# Design review: a minibinder against a Phellinidium pouzarii DUF4939 protein

The target was a DUF4939 domain-containing protein from Phellinidium pouzarii, possibly just one domain of it.

Target sequence: MSTPAPIGEARISKPNNFDGDKGYAHHFLSSCEAYLSLNEQVYNTDKRKIIFVLSFMLEKAAGDWATNCTTIALAPNPITNTPTSFGTWQNFVNNFRNTFITTNDSADA

Starting 68-residue minibinder: SLSEEEKKEIKKELEELYSAQYRFAQLLKQIKGLMEKTDPSNPLAIELISFAEEKLAGTARQIKEVEQ

Co-folded model of the target and the binder:
């Protein structure tokens, strides 16, 4: 038997849109990671994983941050001749955490 | 005739599909705008546009199926 089954995107709940509210940042990222883990055949490169996350970041601080990420990724660097790239998934996740996830902070505002 | 639970599930599914449609339309607009400003042959941008268009087409088909 050599007929491969078609592989499609799993029909599980997608993350909610993220607007930069730090109270929801951890949940948003965890939801993205869960969805990507269950859909690895569709999201089989770092750039696909990154653009999946960015697609939920349309408004307010998240929208501004995502636009900057995309602008940087698509801009050629004439000094280093580096090809356009989002970089690695790990680096993206670290940058997201550094920007939107704070440690044990119940600060007043 | 549909049950109240079935109507609720259909409404939720349509809301998610319209949200996905909006998300990928905005992504496509953003990437195309950046290509026009930089390099229309940018291979990363071309790949991302193809991905967004594929998602839009799939979303449109799913909306049609649910609305039947």
């Amino acid at each position: 038997m050599s007929t491969p089954a078609p592989i499609g995107e799993a029909r599980i709940s997608k993350p909610n849109n993220f607007d930069g509210d730090k109270g929801y940042a951890h949940h948003f990222l965890s939801s993205c990671e869960a969805y990507l883990s269950l859909n690895e055949q569709v999201y089989n490169t770092d750039k696909r994983k990154i653009i999946f996350v960015l697609s939920f970041m349309l408004e307010k601080a998240a929208g501004d941050w995502a636009t900057n990420c995309t602008t940087i990724a698509l801009a050629p660097n004439p000094i280093t001749n580096t090809p356009t790239s989002f970089g690695t998934w790990q680096n993206f996740v670290n940058n997201f955490r550094n920007t939107f996830i704070t440690t044990n902070d119940s600060a007043d505002a | 005739s549909l049950s109240e639970e079935e109507k609720k599930e259909i409404k939720k599914e349509l809301e998610e599909l319209y949200s996905a449609q909006y998300r990928f339309a905005q992504l496509l607009k953003q990437i195309k705008g950046l290509m026009e400003k930089t390099d229309p042959s940018n291979p990363l941008a071309i790949e991302l546009i193809s991905f967004a268009e594929e998602k839009l087409a799939g979303t449109a088909r799913q909306i049609k199926e649910v609305e039947q």

The site spanned a helical surface of the target, including I51, S55, F56, T67, T70, T71 and L74, and loop residues such as Y43, L58 and F86. Target E9, K47 and R48 supplied charges. The binder met it with two helices and the loop between them.

All structures and binding effects described here were computed, not measured in a laboratory. Each step changed the best design so far, called the parent, and was compared with it.

## 1. F24Q/K55M

Binder F24, in helix 1, grazed target S55, while K55, in helix 2, formed a salt bridge with target E9 and a hydrogen bond to target Y43. With these changes, predicted binding was about the same, and the parent stayed. Q24 had no steady contact, and M55 brushed target I7, Y43, F52 and S55. The lysine's polar bonds appeared dispensable.

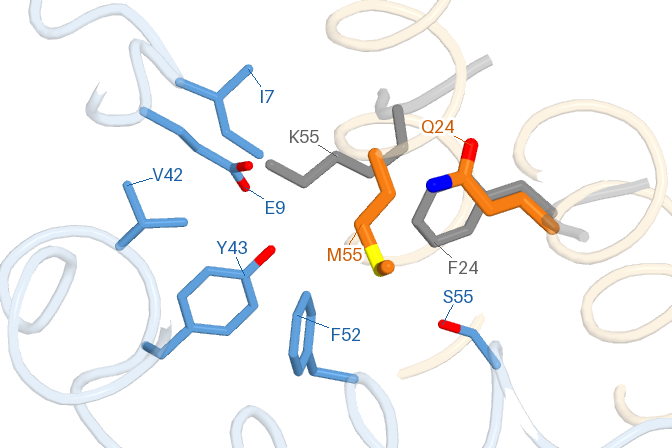
K55M and F24Q near target E9, Y43 and S55, with old side chains gray, new ones orange and target residues blue. The close-ups each come from a single predicted structure, whose polar contacts are dashed; a bond that most other predictions lack is treated as absent in the text.

## 2. A20S/Q30K/L34I

In helix 1, A20 had no steady contact, Q30 hydrogen-bonded to target T67 and touched T70, and L34 lay against target T70, T71 and L74. The trio seemed to help predicted binding and became the parent. S20 grazed target K14, K30 both bonded to and rested on target T67, and I34 kept the leucine's partners. The fit along this target helix may have improved, but no single change could be credited.

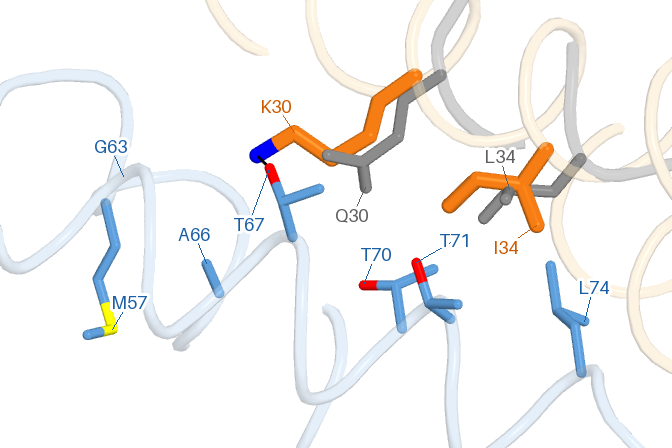
L34I and Q30K beside target T67, T70, T71 and L74.

## 3. E16Y/L48W/E54Q

E16, in helix 1, brushed target S13. In helix 2, L48 sat against target I51 and F86, and E54 had no steady partner. Together the changes greatly weakened the modelled interaction and were dropped. Y16 grazed target K14, Q54 stayed free, and W48 added target L74. Tryptophan may have been too bulky for this hydrophobic spot, though it was not tested alone.

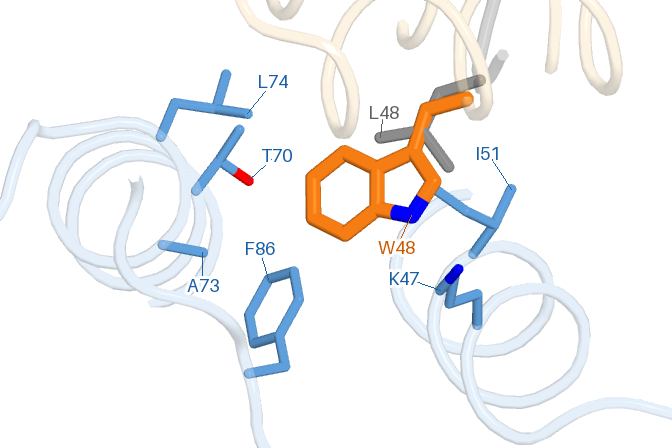
L48W among target I51, L74 and F86.

## 4. N42F/E47Q

The binder's loop residue N42 hydrogen-bonded to the backbone of target L74, and E47, in helix 2, formed a salt bridge with target K47. The predicted hold on the target was far looser, so the parent stood. F42 found no steady contact, while Q47 kept a hydrogen bond to target K47 without the charge pairing. Either lost polar interaction could have been responsible.

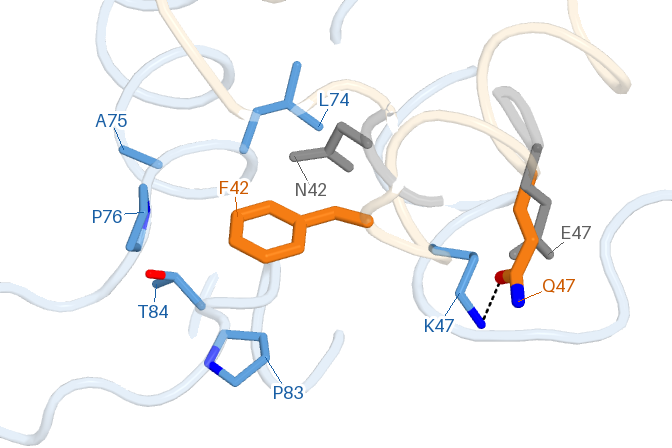
N42F and E47Q with target K47, L74 and T84.

## 5. I34W

I34, in helix 1, rested on target T70, T71 and L74. The computed binding call was a large loss, and the change was discarded. W34 retained only target L74, while binder K30 stopped packing against target T67 and binder A45 against target L74. This lone change suggested that the large ring fitted the threonine-rich surface poorly and disturbed nearby contacts.

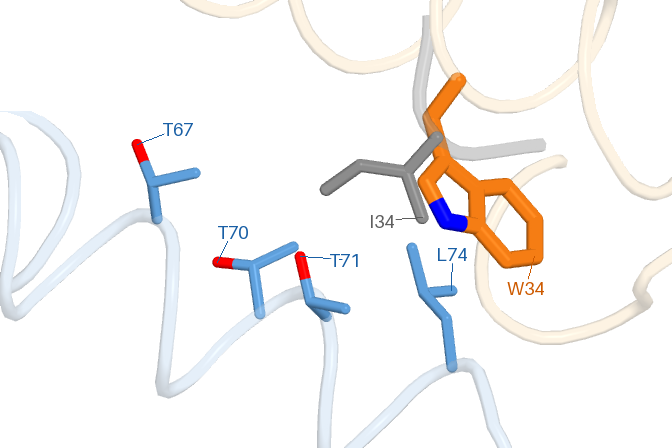
I34W facing target T67, T70, T71 and L74.

## 6. L27K/N42H/L44F

L27, in helix 1, touched target I51, and N42 bonded to the target's L74 backbone. L44, in helix 2, nestled among target A73, L74, T84, S85 and F86. The variant lost much of its predicted affinity and was set aside. It could not be placed reliably on the target, so its contacts were unknown. A charge beside target I51, a disrupted loop bond or crowding by F44 were all plausible causes.

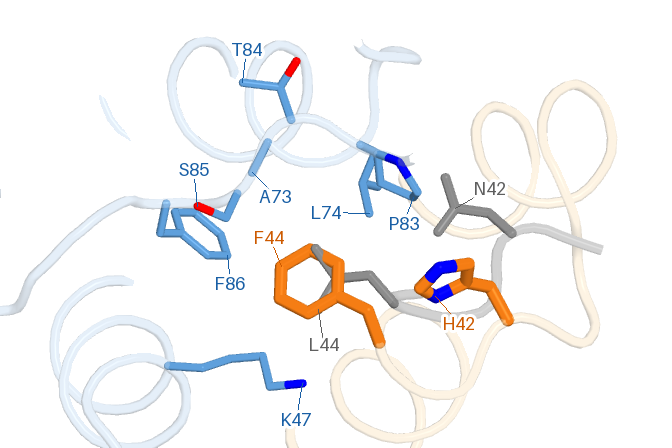
L44F and N42H with target A73, L74, T84 and F86.

## 7. K55L

Binder K55 paired with target E9. With leucine in its place, expected binding was essentially untouched, and the parent was retained. L55 lightly touched target V42 and Y43. Binder L48 gained contact with target K47, but binder F51 lost target I51, so gains and losses may have cancelled.

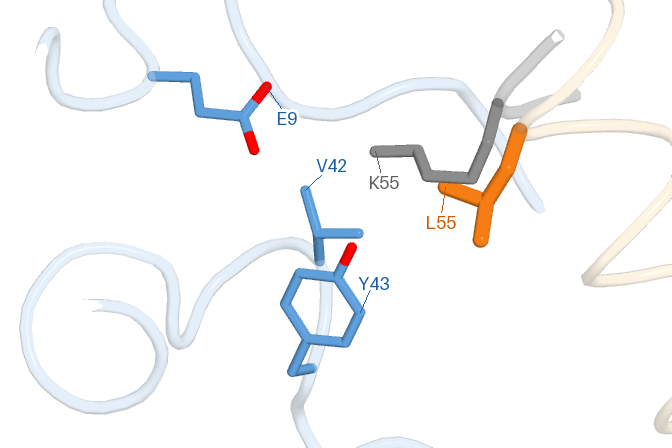
K55L near target E9, V42 and Y43.

## 8. K30M/E47N

K30 hydrogen-bonded to target T67, and binder E47 held its salt bridge to target K47. The pair seemed to hurt predicted binding and was not kept. M30 lay against target T67 and T70 without the hydrogen bond, and the shorter N47 hardly reached target K47. Nonpolar contact apparently did not make up for the polar interactions removed.

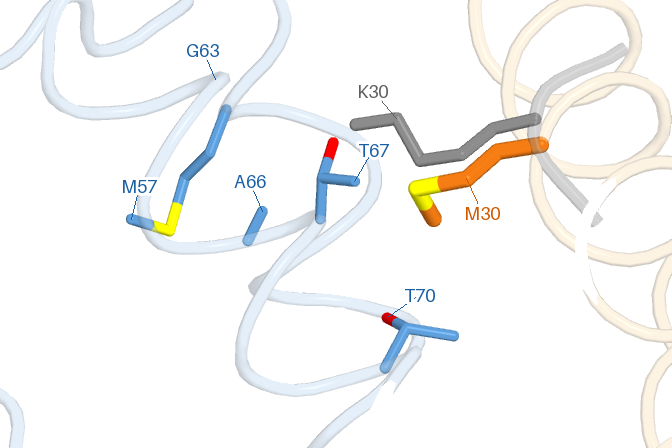
K30M beside target G63, T67 and T70.

## 9. A52L/G58A

Neither A52 nor G58, both in helix 2, had a steady target contact. Changing them strengthened the modelled interaction, and this design became the parent. L52 reached target I51, while A58 made no steady contact. Binder L27 gained target S55, although binder F51 lost target I51. Leucine may have filled space beside a hydrophobic residue and alanine may have steadied the helix; their effects were not separated.

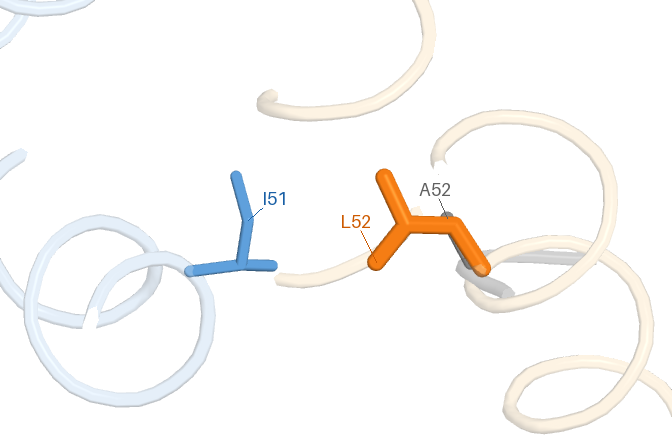
A52L next to target I51.

## 10. Q26R/I31W/N42Q

In helix 1, Q26 touched target L58 and I31 touched target L74. N42 hydrogen-bonded to target T84 and the L74 backbone. The computed hold became far looser, and the parent stayed. Yet R26 formed a salt bridge with target E59, W31 reached target I51, L54 and T70, and Q42 kept the backbone bond while losing target T84. Binder Y22, L27 and K30 all lost packing, suggesting that the new contacts displaced established ones.

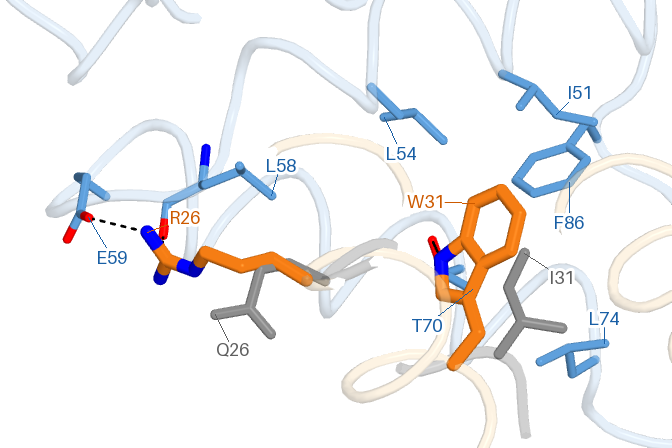
I31W and Q26R with target I51, L54, L58, E59 and T70.

## 11. R23Y/F51Q

R23, in helix 1, hydrogen-bonded to target S55 and lay against F56. Binder F51, in helix 2, contacted target V42, Y43 and R48. The predicted call was a large loss, and both changes were dropped. No trustworthy bound arrangement emerged. Removing the arginine's bond, the phenylalanine's broad nonpolar contact or both may have been the cause.

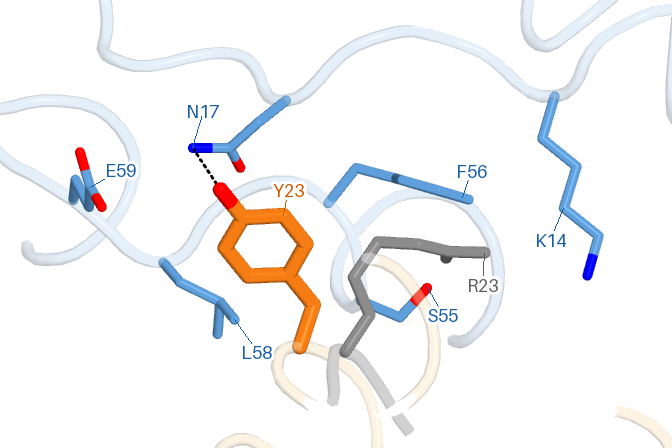
R23Y near target S55, F56 and L58.

## 12. I10E/F24M/I34K

Along helix 1, I10 had no steady contact, F24 rested on target S55, and I34 covered target T70, T71 and L74. This variant lost predicted affinity and was not carried forward. E10 and M24 made no steady contact, while K34 hydrogen-bonded to target T71 but left T70. Binder R23 also lost its bond to target S55, so the helix may have been less well seated.

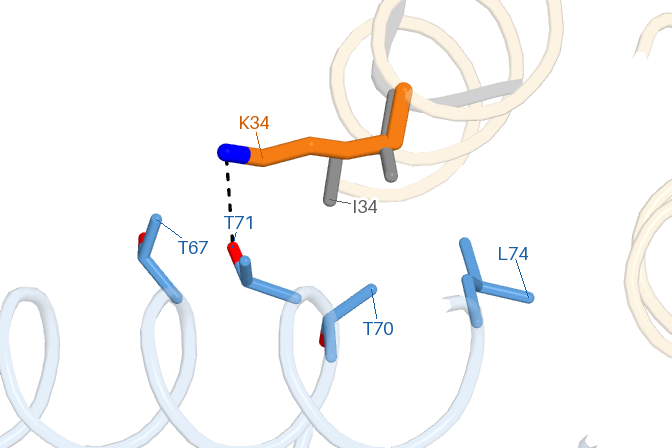
I34K facing target T70, T71 and L74.

## 13. R23Y/A45N

R23 engaged target S55 and F56, and A45, in helix 2, grazed target L74. With both replaced, binding was predicted to be severely compromised, and the parent stood. The binder's placement was again too uncertain to read contacts from. Sharing R23Y with step 11 made that change the leading suspect, although it was never tried alone.

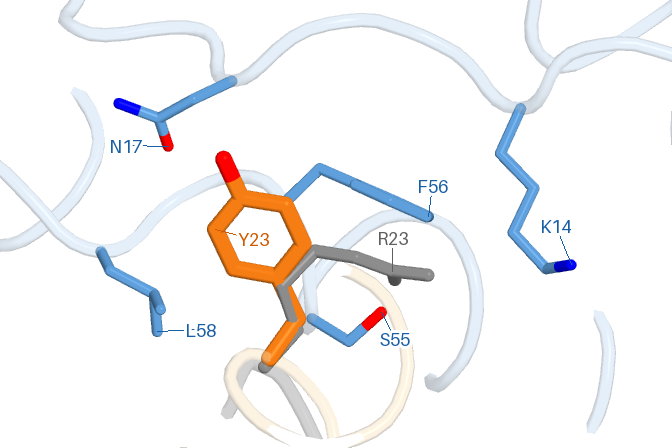
R23Y with target K14, N17, S55 and F56.

## 14. D39N/Q68N

Neither D39, in the connecting loop, nor Q68, at the binder's C-terminus, had a steady target partner. The pair seemed binding-neutral in the prediction and was not adopted. Neither asparagine engaged the target, as might be expected for mild changes outside the interface.

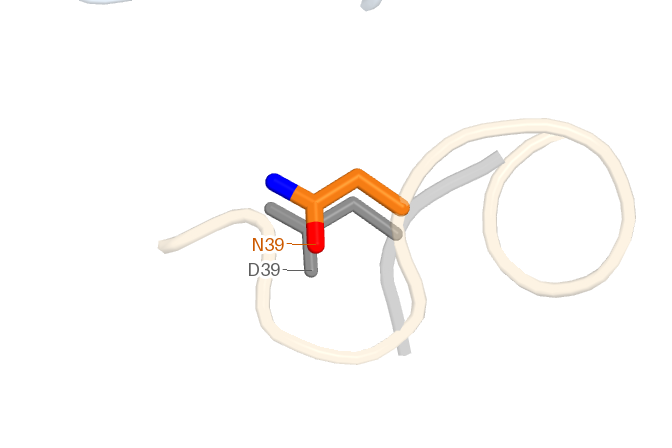
D39N, with no target residue close enough to be drawn.

## 15. T38V

T38, at the end of helix 1, just reached target L74. The change left the modelled interaction about as strong, and the parent was retained. V38 settled against target L74 and A75, and binder K30 gained a hydrogen bond to the backbone of target G63. The added contacts did not explain the flat result.

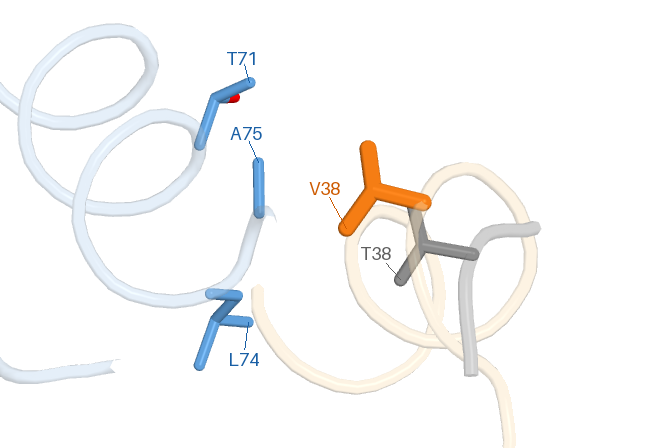
T38V beside target T71, L74 and A75.

## 16. S20A/I34K/N42S

S20 brushed target K14, I34 lay on target T70, T71 and L74, and N42 bonded to target T84 and the L74 backbone. The predicted hold was looser, and the changes were discarded. A20 had no steady contact, K34 kept the isoleucine's partners and bonded to target T71, and S42 bonded only to target T84. The missing backbone bond or a charge beside target L74 may have been costly.

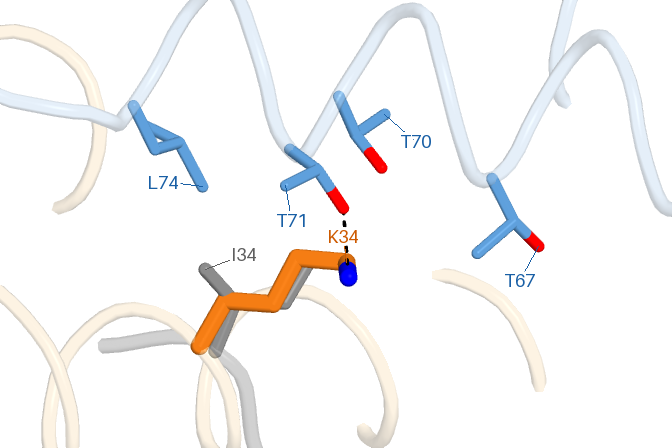
I34K among target T67, T70, T71 and L74.

## 17. K55L

K55 still formed its salt bridge with target E9, in a parent that now carried A52L/G58A. The computed call was a gain, and the variant became the parent. L55 only skimmed target E9, V42 and Y43. Binder F51 regained target I51, the contact it had lost with this same change in step 7, while N42 lost its bond to target T84. The benefit therefore seemed to depend on neighbouring helix 2 residues, perhaps through how F51 was seated.

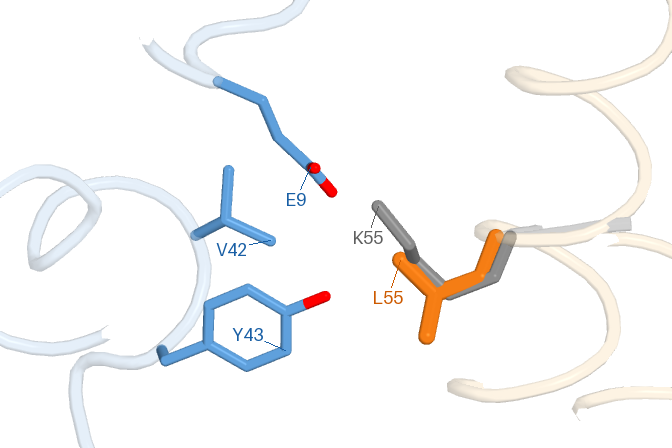
K55L with target E9, V42 and Y43.

## 18. Q26K

Binder Q26 leaned on target L58. The variant roughly kept its predicted affinity, so the parent stayed. K26 touched target L58 only lightly, suggesting that close contact from this position mattered little.

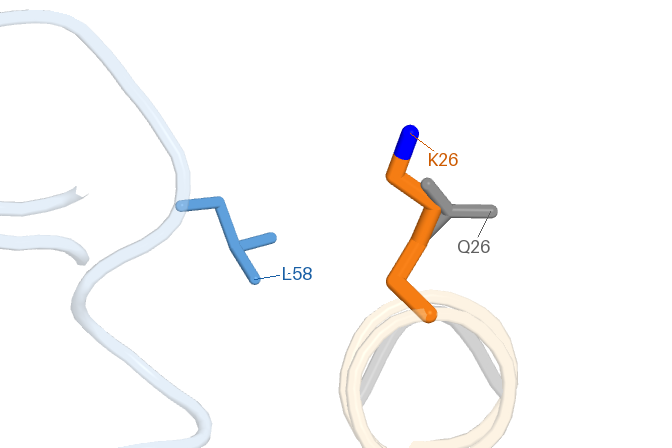
Q26K next to target L58.

## 19. E13G/L48F

E13, in helix 1, had no steady contact, while L48 sat against target K47, I51 and F86. With these changes, binding was expected to suffer, and they were dropped. G13 made no steady contact and F48 kept the leucine's partners, but binder L44 lost target F86. As in step 3, an aromatic ring may have crowded this spot, though glycine could also have destabilized helix 1.

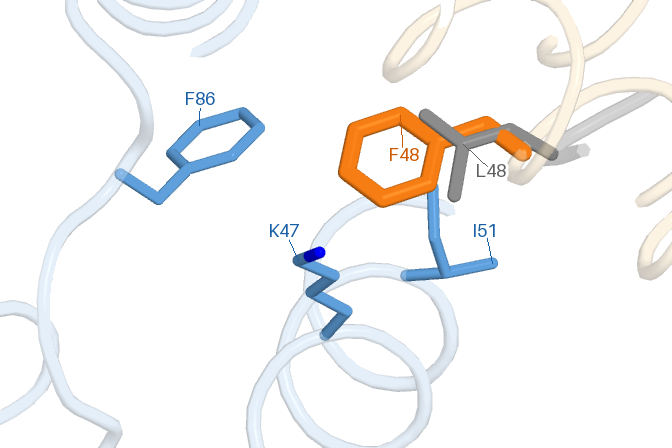
L48F among target K47, I51 and F86.

## The final design and what the target wants

The best design came from step 17 and carried A20S/Q30K/L34I/A52L/K55L/G58A. It was predicted to bind far better than the start, and its interface was modelled with confidence.

Final sequence: SLSEEEKKEIKKELEELYSSQYRFAQLLKKIKGIMEKTDPSNPLAIELISFLEELLAATARQIKEVEQ

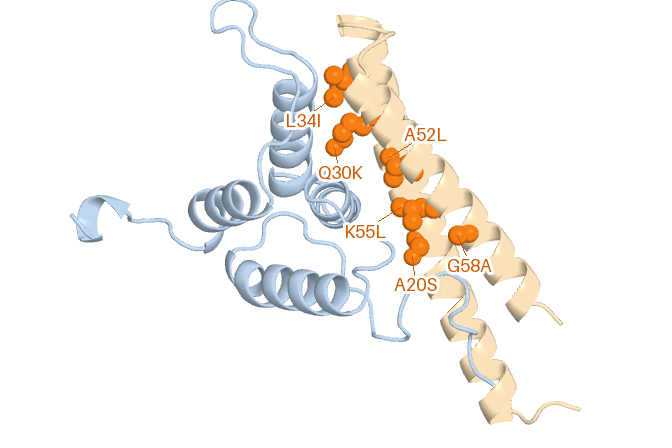
The whole final complex, with the target pale blue, the binder pale orange and side chains that differ from the start as orange spheres.

The predictions favored a core of medium-sized aliphatic side chains. Binder L27, L48 and L52 gathered around target I51, I34 covered target T70, T71 and L74, and L44 lay against target L74 and the loop from T84 to F86. Binder F51 supplied an aromatic face to target V42, Y43, R48 and I51. Leucine at binder position 55 helped only once L52 and A58 were present, and in the final model A58 touched target I7.

Around that core, the favored designs kept polar contacts from binder R23 to target S55, K30 to target T67, N42 to the target's L74 backbone, and E47 to target K47. Every variant that replaced one of these residues fared worse, though always with other changes present, so their individual weights remained uncertain. Mild changes at binder positions 26, 38, 39 and 68 made little difference.

The predictions disfavored added bulk, most clearly tryptophan at binder position 34. Combined changes also cast doubt on aromatic rings at binder positions 23, 31, 42, 44 and 48, and on lysine at 27 or 34. Overall, they favored modest additions that preserved the polar contacts over large side chains that made new contacts at their neighbours' expense.